# Recognition of a YxiG family protein by a minibinder

The target was a YxiG family protein from Bacillales.

Target sequence: MNKKDIELQRSLEFLANGWEVSKLDIDYLHETISLIVESIRQQQIVRTHITFKEVLSFYVYQEEVAYSETLDATYRLNDRGKDDNVFVSEIGFHRNGFGQVKIKCIDPEQTAINAITSKTNMYFQVNNKDHFFIECNAIEINDDVFEGLIQSSESLKITLD

Starting binder: MERFESDGYDVEMDYDDGLRLILTDLESGRRWEIDIDSEITDPERLIIGFRDEGERYLFEIERR

Computed backbone of the complex, before any changes:
Amino acid sequence: MNKKDIELQRSLEFLANGWEVSKLDIDYLHETISLIVESIRQQQIVRTHITFKEVLSFYVYQEEVAYSETLDATYRLNDRGKDDNVFVSEIGFHRNGFGQVKIKCIDPEQTAINAITSKTNMYFQVNNKDHFFIECNAIEINDDVFEGLIQSSESLKITLD
Amino acid sequence: MERFESDGYDVEMDYDDGLRLILTDLESGRRWEIDIDSEITDPERLIIGFRDEGERYLFEIERR
């Protein structure tokens, strides 16, 4: 793991301590996912702008219930009102990925099968239940840019009949 | 395994050993098999985006 990877991990770990989400935008046309998080420090609002760039794949899922470590209990998040706080409960980077997604497409009139394997290298969790797994090659945190995040050893795939 | 319709797709969902989705486009009959190697159980809403041969795909799946 190189120095830039360690720096990125540390930057994300700082944000995992209860920063509130004020904006989340998925712009897949421009291959970006954008996040604005806020915290109160020294009686002022501090904003951090996070942009996942060159997004190749992602998946988002919402659980019906969530576990609260503070309460050591599971509760139903669907009962929350629109005024509930939305906070980052976890965020991280692993170059080797947080999981693997395999996608096959079978056209009923074709014999060829297209297959894609994606390794999501970014993860964040909102409200202990909303999970975002992102495969991206770059991330911008305010003015800091981290590039080359995707493993280059898997850059070419060959599909045969 | 659960089966339902969402946003123009017939959806089969199995999460006994990771999340497995089978999506069939109701108009074209085109099928997508998606295996997510995560401990996902009983998701209420799922969004999946990816690229295949230069095209971008976005699936929004809800159980309602």
């Amino acid at each position: 793991m190189n120095k830039k990877d360690i720096e990125l991990q540390r930057s994300l770990e700082f944000l995992a301590n209860g920063w509130e989400v004020s904006k989340l935008d998925i712009d897949y046309l421009h291959e970006t996912i954008s996040l604005i998080v806020e915290s109160i420090r020294q009686q002022q609002i501090v904003r951090t702008h996070i942009t996942f760039k060159e997004v190749l794949s992602f998946y988002v899922y919402q659980e019906e219930v969530a576990y609260s470590e503070t309460l050591d209990a599971t509760y139903r998040l669907n009962d929350r009102g629109k005024d509930d706080n939305v906070f980052v409960s976890e965020i991280g980077f692993h170059r080797n990925g947080f999981g693997q997604v395999k996608i096959k497409c079978i056209d009923p009139e074709q014999t060829a099968i297209n297959a894609i394997t994606s390794k999501t290298n970014m993860y964040f969790q909102v409200n202990n239940k909303d999970h975002f797994f992102i495969e991206c090659n770059a991330i911008e945190i305010n003015d800091d840019v981290f590039e080359g995040l995707i493993q280059s050893s898997e850059s070419l795939k060959i599909t045969l009949d | 395994m659960e089966r339902f319709e969402s946003d123009g797709y017939d959806v089969e969902m199995d999460y006994d050993d990771g999340l497995r989705l089978i999506l069939t486009d109701l108009e074209s009959g085109r099928r997508w098999e998606i295996d997510i190697d995560s401990e996902i159980t009983d998701p209420e809403r799922l969004i999946i985006g990816f690229r295949d041969e230069g095209e971008r795909y976005l699936f929004e799946i809800e159980r309602r």

All structures and binding outcomes below were predicted by computation, and none was measured.

## 1. G49->L and E53->Y

Binder G49 shared a backbone hydrogen bond with target F58, while loop residue E53 grazed target N114. Our model estimated that G49->L with E53->Y greatly diminished binding, so the starting design remained the current lead. No reliable pose emerged. Leucine may have disturbed the strand pairing, but neither change was tested alone.

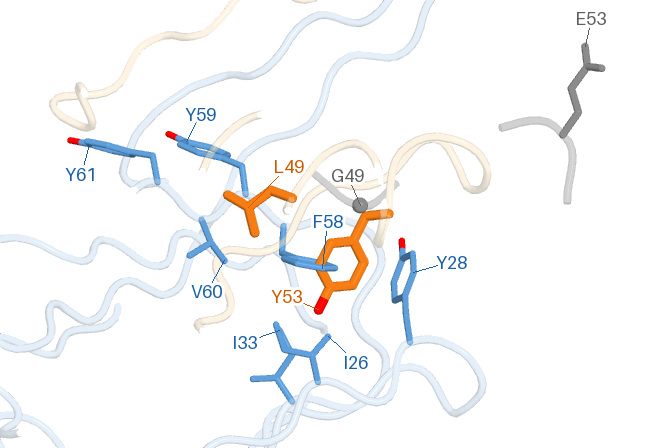
G49->L and E53->Y laid onto the earlier pose, with old side chains gray, new ones orange, and target residues including Y28 and F58 blue. The close-ups each come from a single predicted structure, whose polar contacts are dashed; only those that persist from model to model count as bonds in the text.

## 2. D35->V and E44->D

The binder was altered by D35->V and E44->D, at strand positions paired with the backbones of target K102 and Q62. Its predicted grip stayed about the same, and neither change was kept. Both pairings survived, probably because they need no particular side chain. D44 added a salt bridge to target R76.

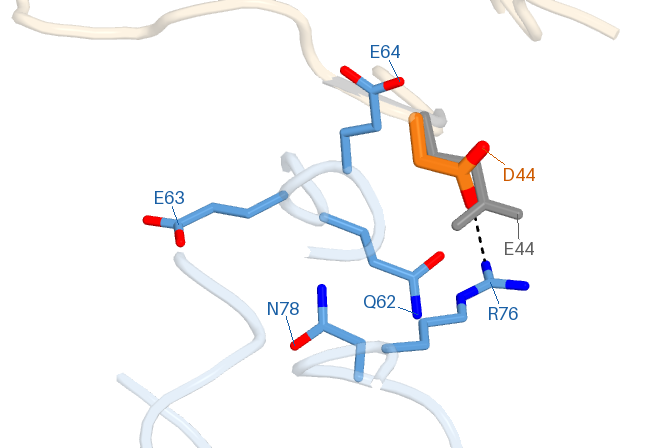
E44->D beside target Q62, E64 and R76.

## 3. R30->T and E53->I

Binder R30 rested against target C105, and E53 lay near target N114. Had the binder taken on R30->T and E53->I, the expected result would have been little change in binding, so the lead stood. Threonine only brushed the target and isoleucine found no lasting partner, suggesting that neither original side chain was essential.

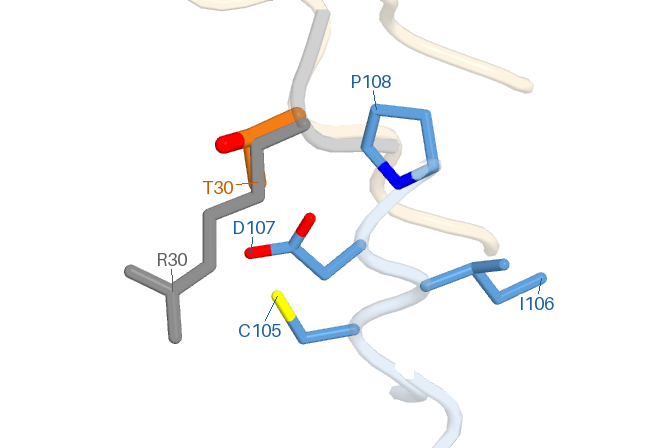
R30->T near target C105, I106 and D107.

## 4. F50->R and D52->W

Binder F50 lay against target I103 and I116, and D52 also touched I116. Our model estimated that F50->R with D52->W diminished binding, and both were dropped. Arginine reached target S118 and E135, while tryptophan spread over the surface around I103. These contacts may not have repaid the cost of placing a charge in a hydrophobic patch.

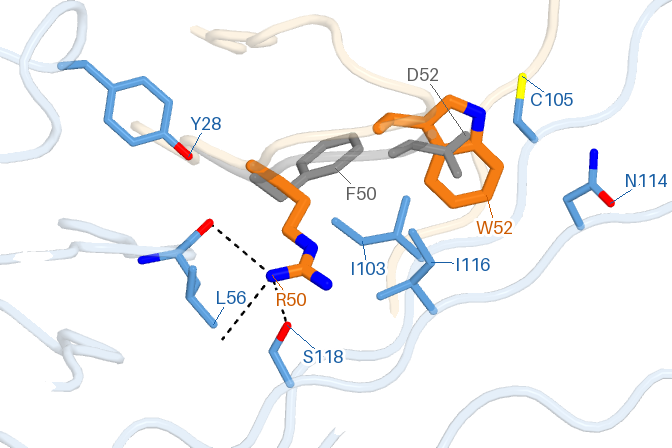
F50->R and D52->W among target I103, I116 and S118.

## 5. P43->V and R51->P

Binder P43 touched target Y61 from a loop, while R51 formed a salt bridge with target E31 and a backbone bond with target L56. With P43->V and R51->P, the predicted grip tightened, and this design became the current lead. Valine kept the Y61 contact. Proline, which lacks a backbone NH, gave up arginine's bonds and settled against target Y28, E31, V55 and F58. That packing may have helped, though valine's share was not isolated.

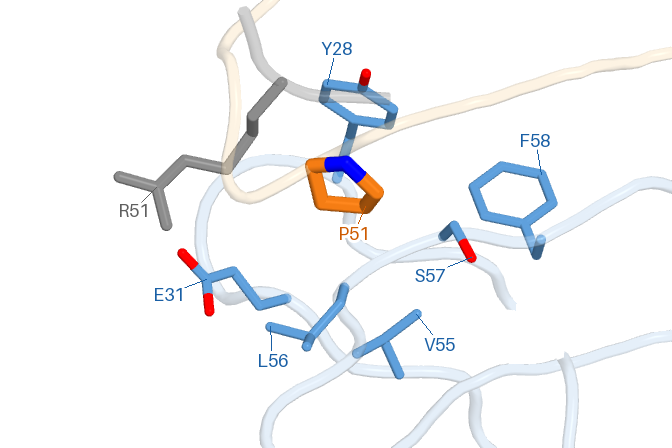
R51->P near target Y28, E31 and F58, with the old binder laid onto the new pose.

## 6. D35->E and L46->I

Binder D35 paired with the backbone of target K102, and L46 leaned on target Y61. Taking on D35->E and L46->I was predicted to improve binding, and both were carried forward. These conservative changes preserved their contacts, and nearby binder E33 now touched target I106. The contacts did not clearly explain the gain.

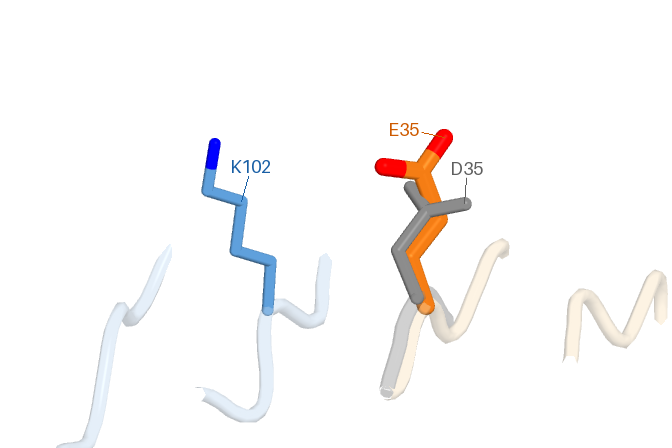
D35->E opposite target K102.

## 7. E33->F and F50->Q

Binder E33 held target K104 by backbone pairing and a salt bridge, while F50 sat among target S57, V101, I103 and I116. Our model estimated that E33->F with F50->Q sharply diminished binding, so the lead stood. The binder could not be placed with confidence. A polar amide probably suited the hydrophobic patch poorly, although removing E33's charge may also have mattered.

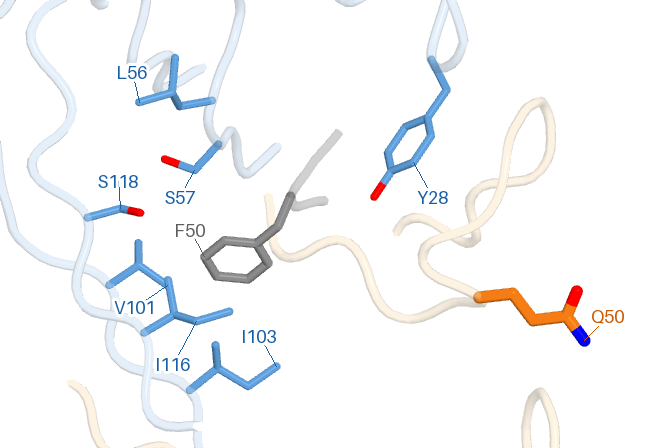
F50->Q laid onto the earlier pose beside target V101, I103 and I116.

## 8. F50->G, F59->I and R63->Y

Binder F50 and F59 both touched target I103, and loop residue R63 formed a salt bridge with target E64. The binder was altered by F50->G, F59->I and R63->Y. Its predicted grip loosened greatly, no dependable pose remained, and the design was discarded. Removing aromatic rings plausibly stripped the hydrophobic patch of its cover, but no single change could be blamed.

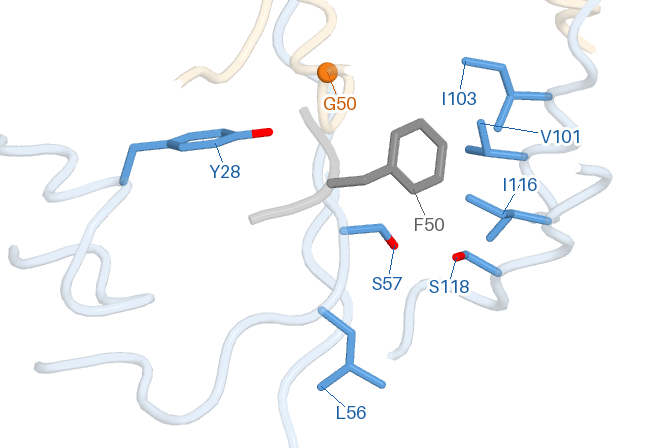
F50->G laid onto the earlier pose beside target V101, I103 and I116.

## 9. D37->S, D42->N and L58->W

Binder loop residues D37 and D42 bonded to the backbones of target Q100 and E64, and L58 touched target Y28. Had the binder adopted D37->S, D42->N and L58->W, the expected result would have been weaker binding, so the lead stood. The backbone bonds persisted and tryptophan also reached target F58. Packing was lost between position 37 and target Q100, and between binder Y57 and target I103, which may have contributed.

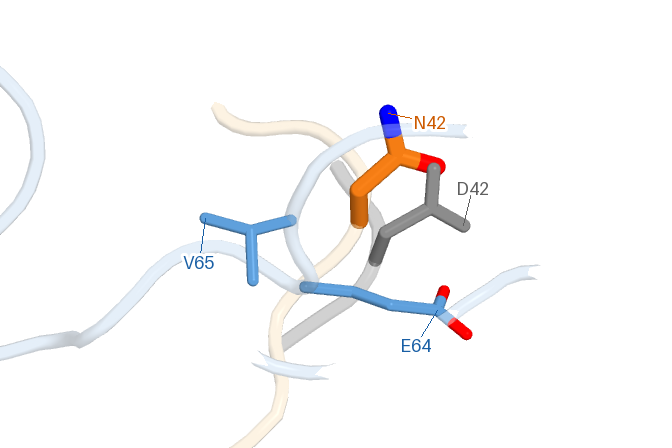
D42->N beside target E64 and V65.

## 10. Y57->R and R63->Q

Binder Y57 lay against target I103 and I116, and R63 paired with the charge of target E64. Our model estimated that Y57->R with R63->Q did not appreciably change binding, and neither was kept. Those contacts disappeared, but binder R56 gained a salt bridge to target E31, perhaps in compensation.

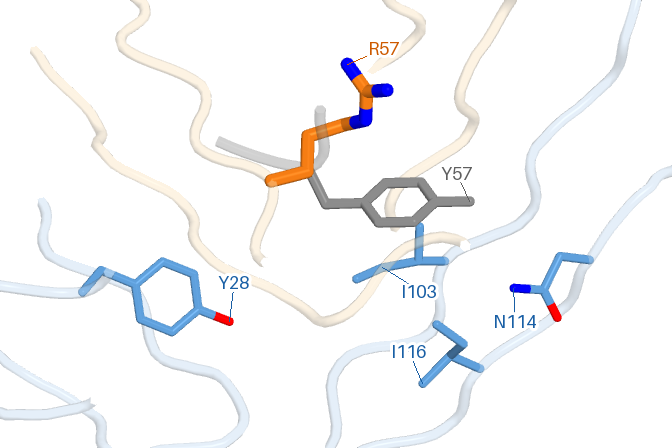
Y57->R near target Y28, I103 and I116.

## 11. R31->Y, D37->L and I47->M

The binder was altered by R31->Y, D37->L and I47->M, at positions paired with the backbones of target I106, Q100 and V60, respectively. Its modelled grip loosened, and the lead stood. The pairings held, and methionine touched target F58 as isoleucine had. Leucine lacked aspartate's additional hydrogen bond to Q100, one possible cause of the decline.

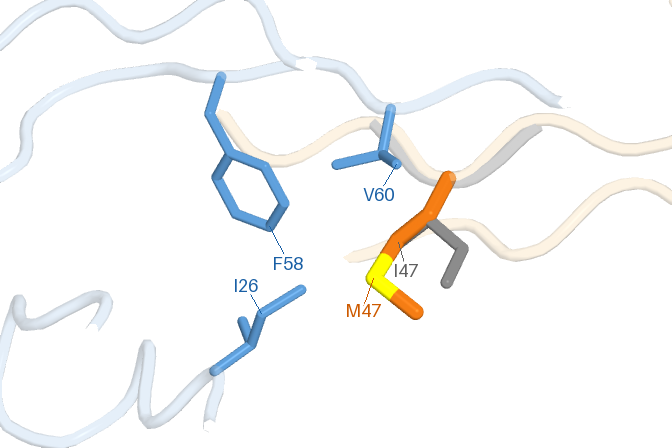
I47->M beside target I26, F58 and V60.

## 12. E44->G, G49->W and E53->Y

Binder E44 and G49 paired with target Q62 and F58, and E53 touched target I116. Taking on E44->G, G49->W and E53->Y was predicted to weaken binding, and none was retained. Tryptophan found room against target Y28 and V55 through F58, but binder F50 and P51 lost contacts with Y28. The ring may have displaced its neighbours, and glycine at 44 may have made the strand too flexible.

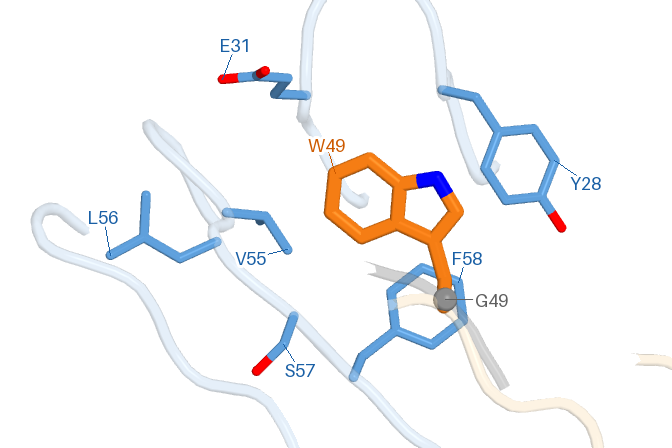
G49->W among target Y28, V55 and F58.

## 13. I48->L and E55->W

Binder I48 rested on target Y59, while E55 only skimmed target Y28 and L29. Our model estimated that I48->L with E55->W diminished binding, so the lead stood. Leucine kept the Y59 contact, and tryptophan covered a broad surface including target I26, Y28 and F58. Binder F50 and P51 again lost contacts with Y28, suggesting competition for the same space.

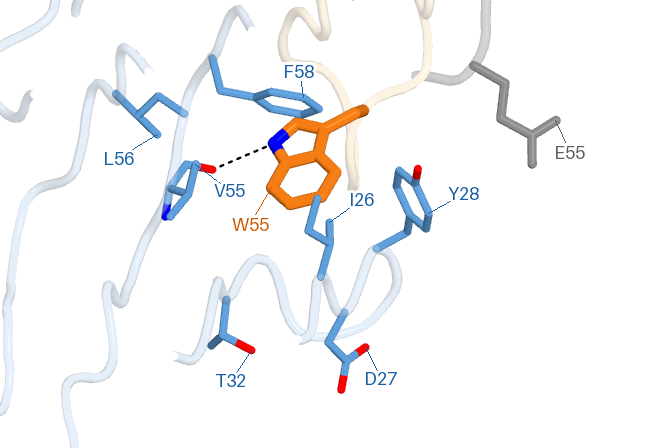
E55->W near target I26, Y28 and F58, with the old binder laid onto the new pose.

## 14. P51->R and D52->L

Binder P51 nestled by target Y28 and E31, and D52 touched target L56. With P51->R and D52->L, the predicted grip stayed much as it was, and the lead was unchanged. Arginine recovered its salt bridge to target E31, and leucine met target N114. Charge pairing may have offset the loss of proline's packing.

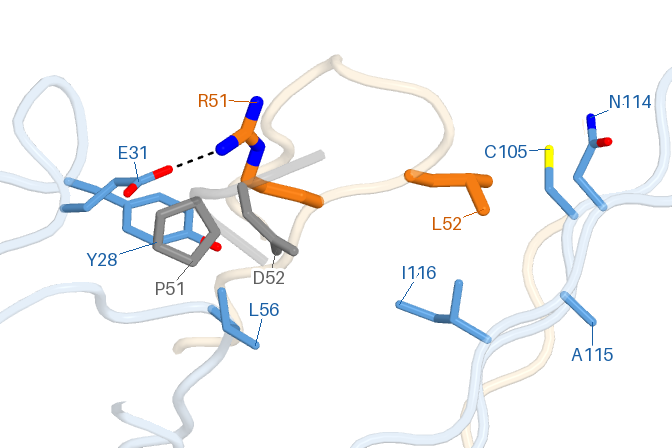
P51->R and D52->L near target E31, L56 and N114, with the old binder laid onto the new pose.

## 15. E44->R, I46->L and P51->R

Binder E44, I46 and P51 touched target E64, Y61 and the Y28 region, respectively. Had the binder taken on E44->R, I46->L and P51->R, the expected result would have been poorer binding, so the lead stood. R44 lost the E64 contact, L46 still met Y61, and R51 bridged to target E31. Partly undoing designs 5 and 6 may have been costly, but the effect of R44 could not be separated.

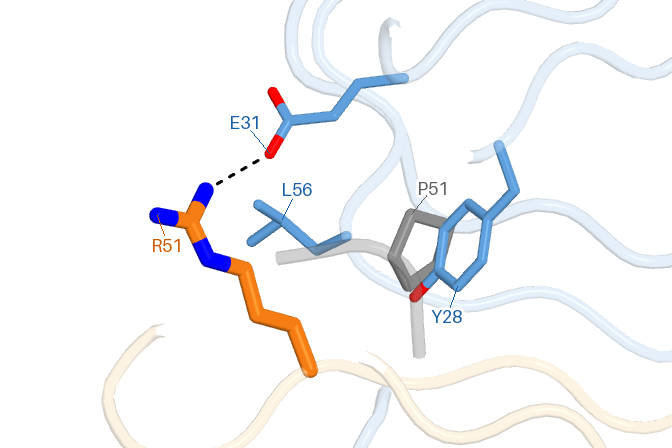
P51->R near target Y28, E31 and L56, with the old binder laid onto the new pose.

## 16. S38->N, D52->L and R56->K

Binder loop residue S38 hydrogen-bonded to target Y59, D52 touched target L56, and R56 had no stable partner. Our model estimated that S38->N, D52->L and R56->K boosted binding, and this design became the current lead. Asparagine kept the Y59 bond, added one to the backbone of target F98, and touched target F133. Leucine met target N114, while lysine lay along target Y28 and formed a salt bridge with E31. The longer amide and the charge pair were plausible contributors, though neither was tested alone.

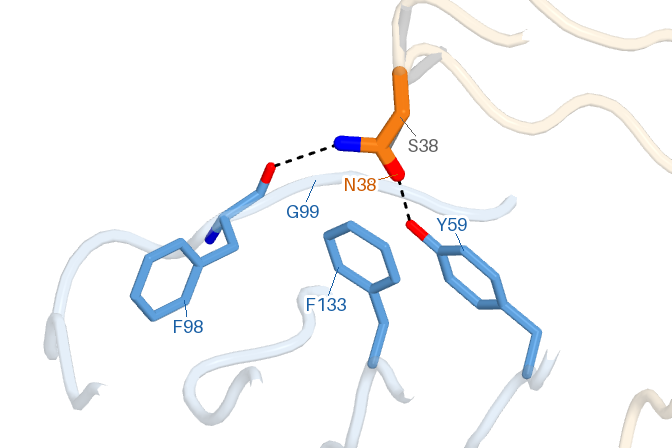
S38->N among target Y59, F98 and F133.

## 17. S28->V, T41->K and E53->H

In the binder's loops, S28 and T41 grazed target P108 and E63, and E53 hydrogen-bonded to target N114. The binder was altered by S28->V, T41->K and E53->H. Its computed grip was about the same, and none was kept. Histidine rested on target I116, while valine and lysine made little contact, suggesting that these positions were peripheral.

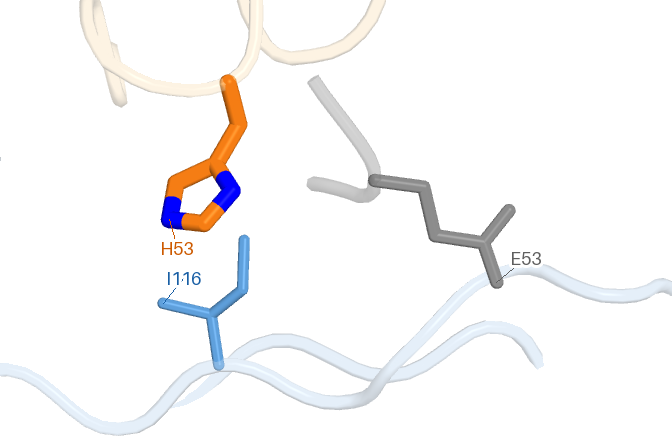
E53->H beside target I116, with the old binder laid onto the new pose.

## 18. E35->L and E44->Y

Binder E35 and E44 paired with target K102 and Q62, and E44 also hydrogen-bonded to target N78. Adopting E35->L and E44->Y was predicted to leave binding about level, so the lead stood. Tyrosine exchanged the N78 bond for packing against target Q62, E64 and R76. Both backbone pairings remained, and probably mattered more than the side chains.

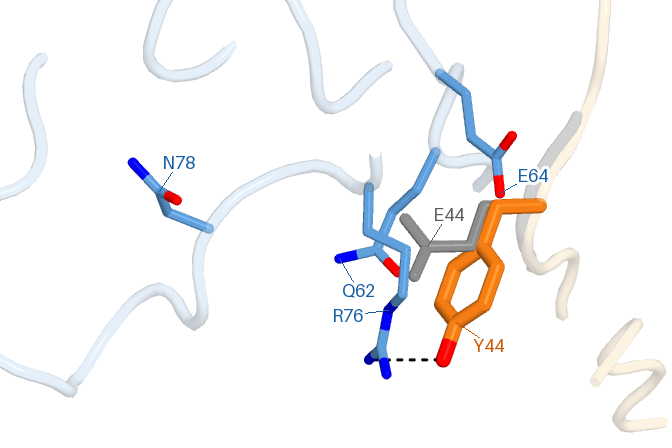
E44->Y among target Q62, E64, R76 and N78.

## 19. E44->W and E53->F

Binder E44 and E53 hydrogen-bonded to target N78 and N114. Our model estimated that E44->W with E53->F left binding essentially unchanged, and neither was kept. Tryptophan lay along target Q62 through E64, and phenylalanine reached target I113, I116, L156 and I158. The added packing may only have balanced the lost polar bonds.

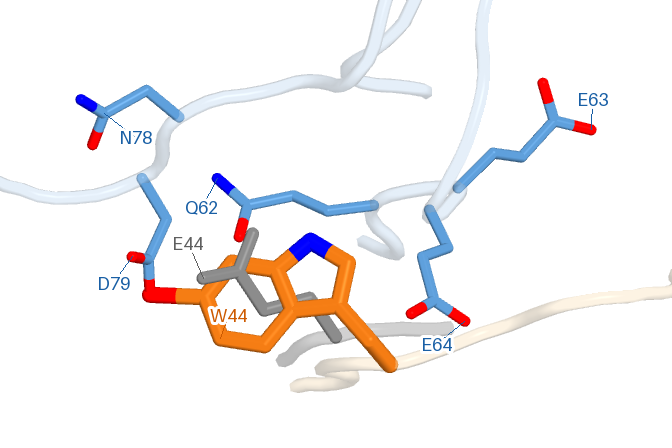
E44->W beside target Q62, E63 and E64.

## What the target favored

Design 16 was the best overall and was predicted to bind far better than the start. It carried D35->E, S38->N, P43->V, L46->I, R51->P, D52->L and R56->K.

Final binder: MERFESDGYDVEMDYDDGLRLILTDLESGRRWEIEIDNEITDVERIIIGFPLEGEKYLFEIERR

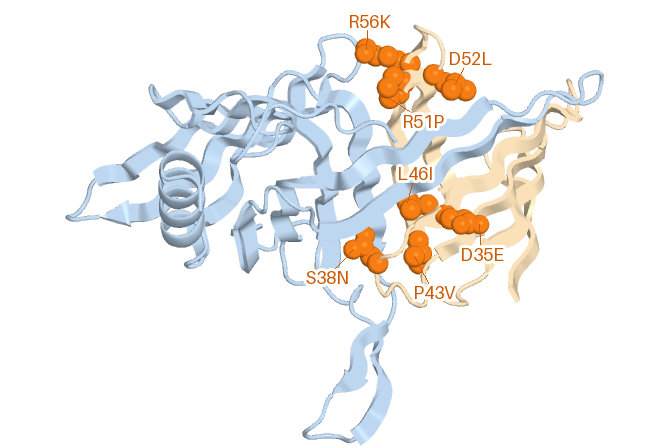
The final complex, with the target pale blue, the binder pale orange, and side chains that differ from the start as orange spheres.

The predictions favored a binder that paired its backbone with two target strands: binder positions 31 to 37 ran along target I106 to Q100, and positions 44 to 49 along target Q62 to F58. Hydrophobic side chains completed the fit. Binder W32, I34 and I36 covered target V101, I103 and C105, while binder I40, V43 and I46 to I48 met the aromatic target residues F58, Y59 and Y61. Binder F50 lay against target I103 and I116, and every design that replaced it fared worse, although each carried other changes too.

At the margins, the favored combination had asparagine at binder position 38 for hydrogen bonding, compact proline at 51, and lysine at 56 facing target E31. Binder positions 35, 44 and 53 accepted varied side chains.

The predictions argued against polar residues or glycine at binder position 50, and against bulk at 49 or 55, near target Y28, again on the evidence of combined changes. Large aromatic residues often added contacts, but no design that introduced one improved predicted binding.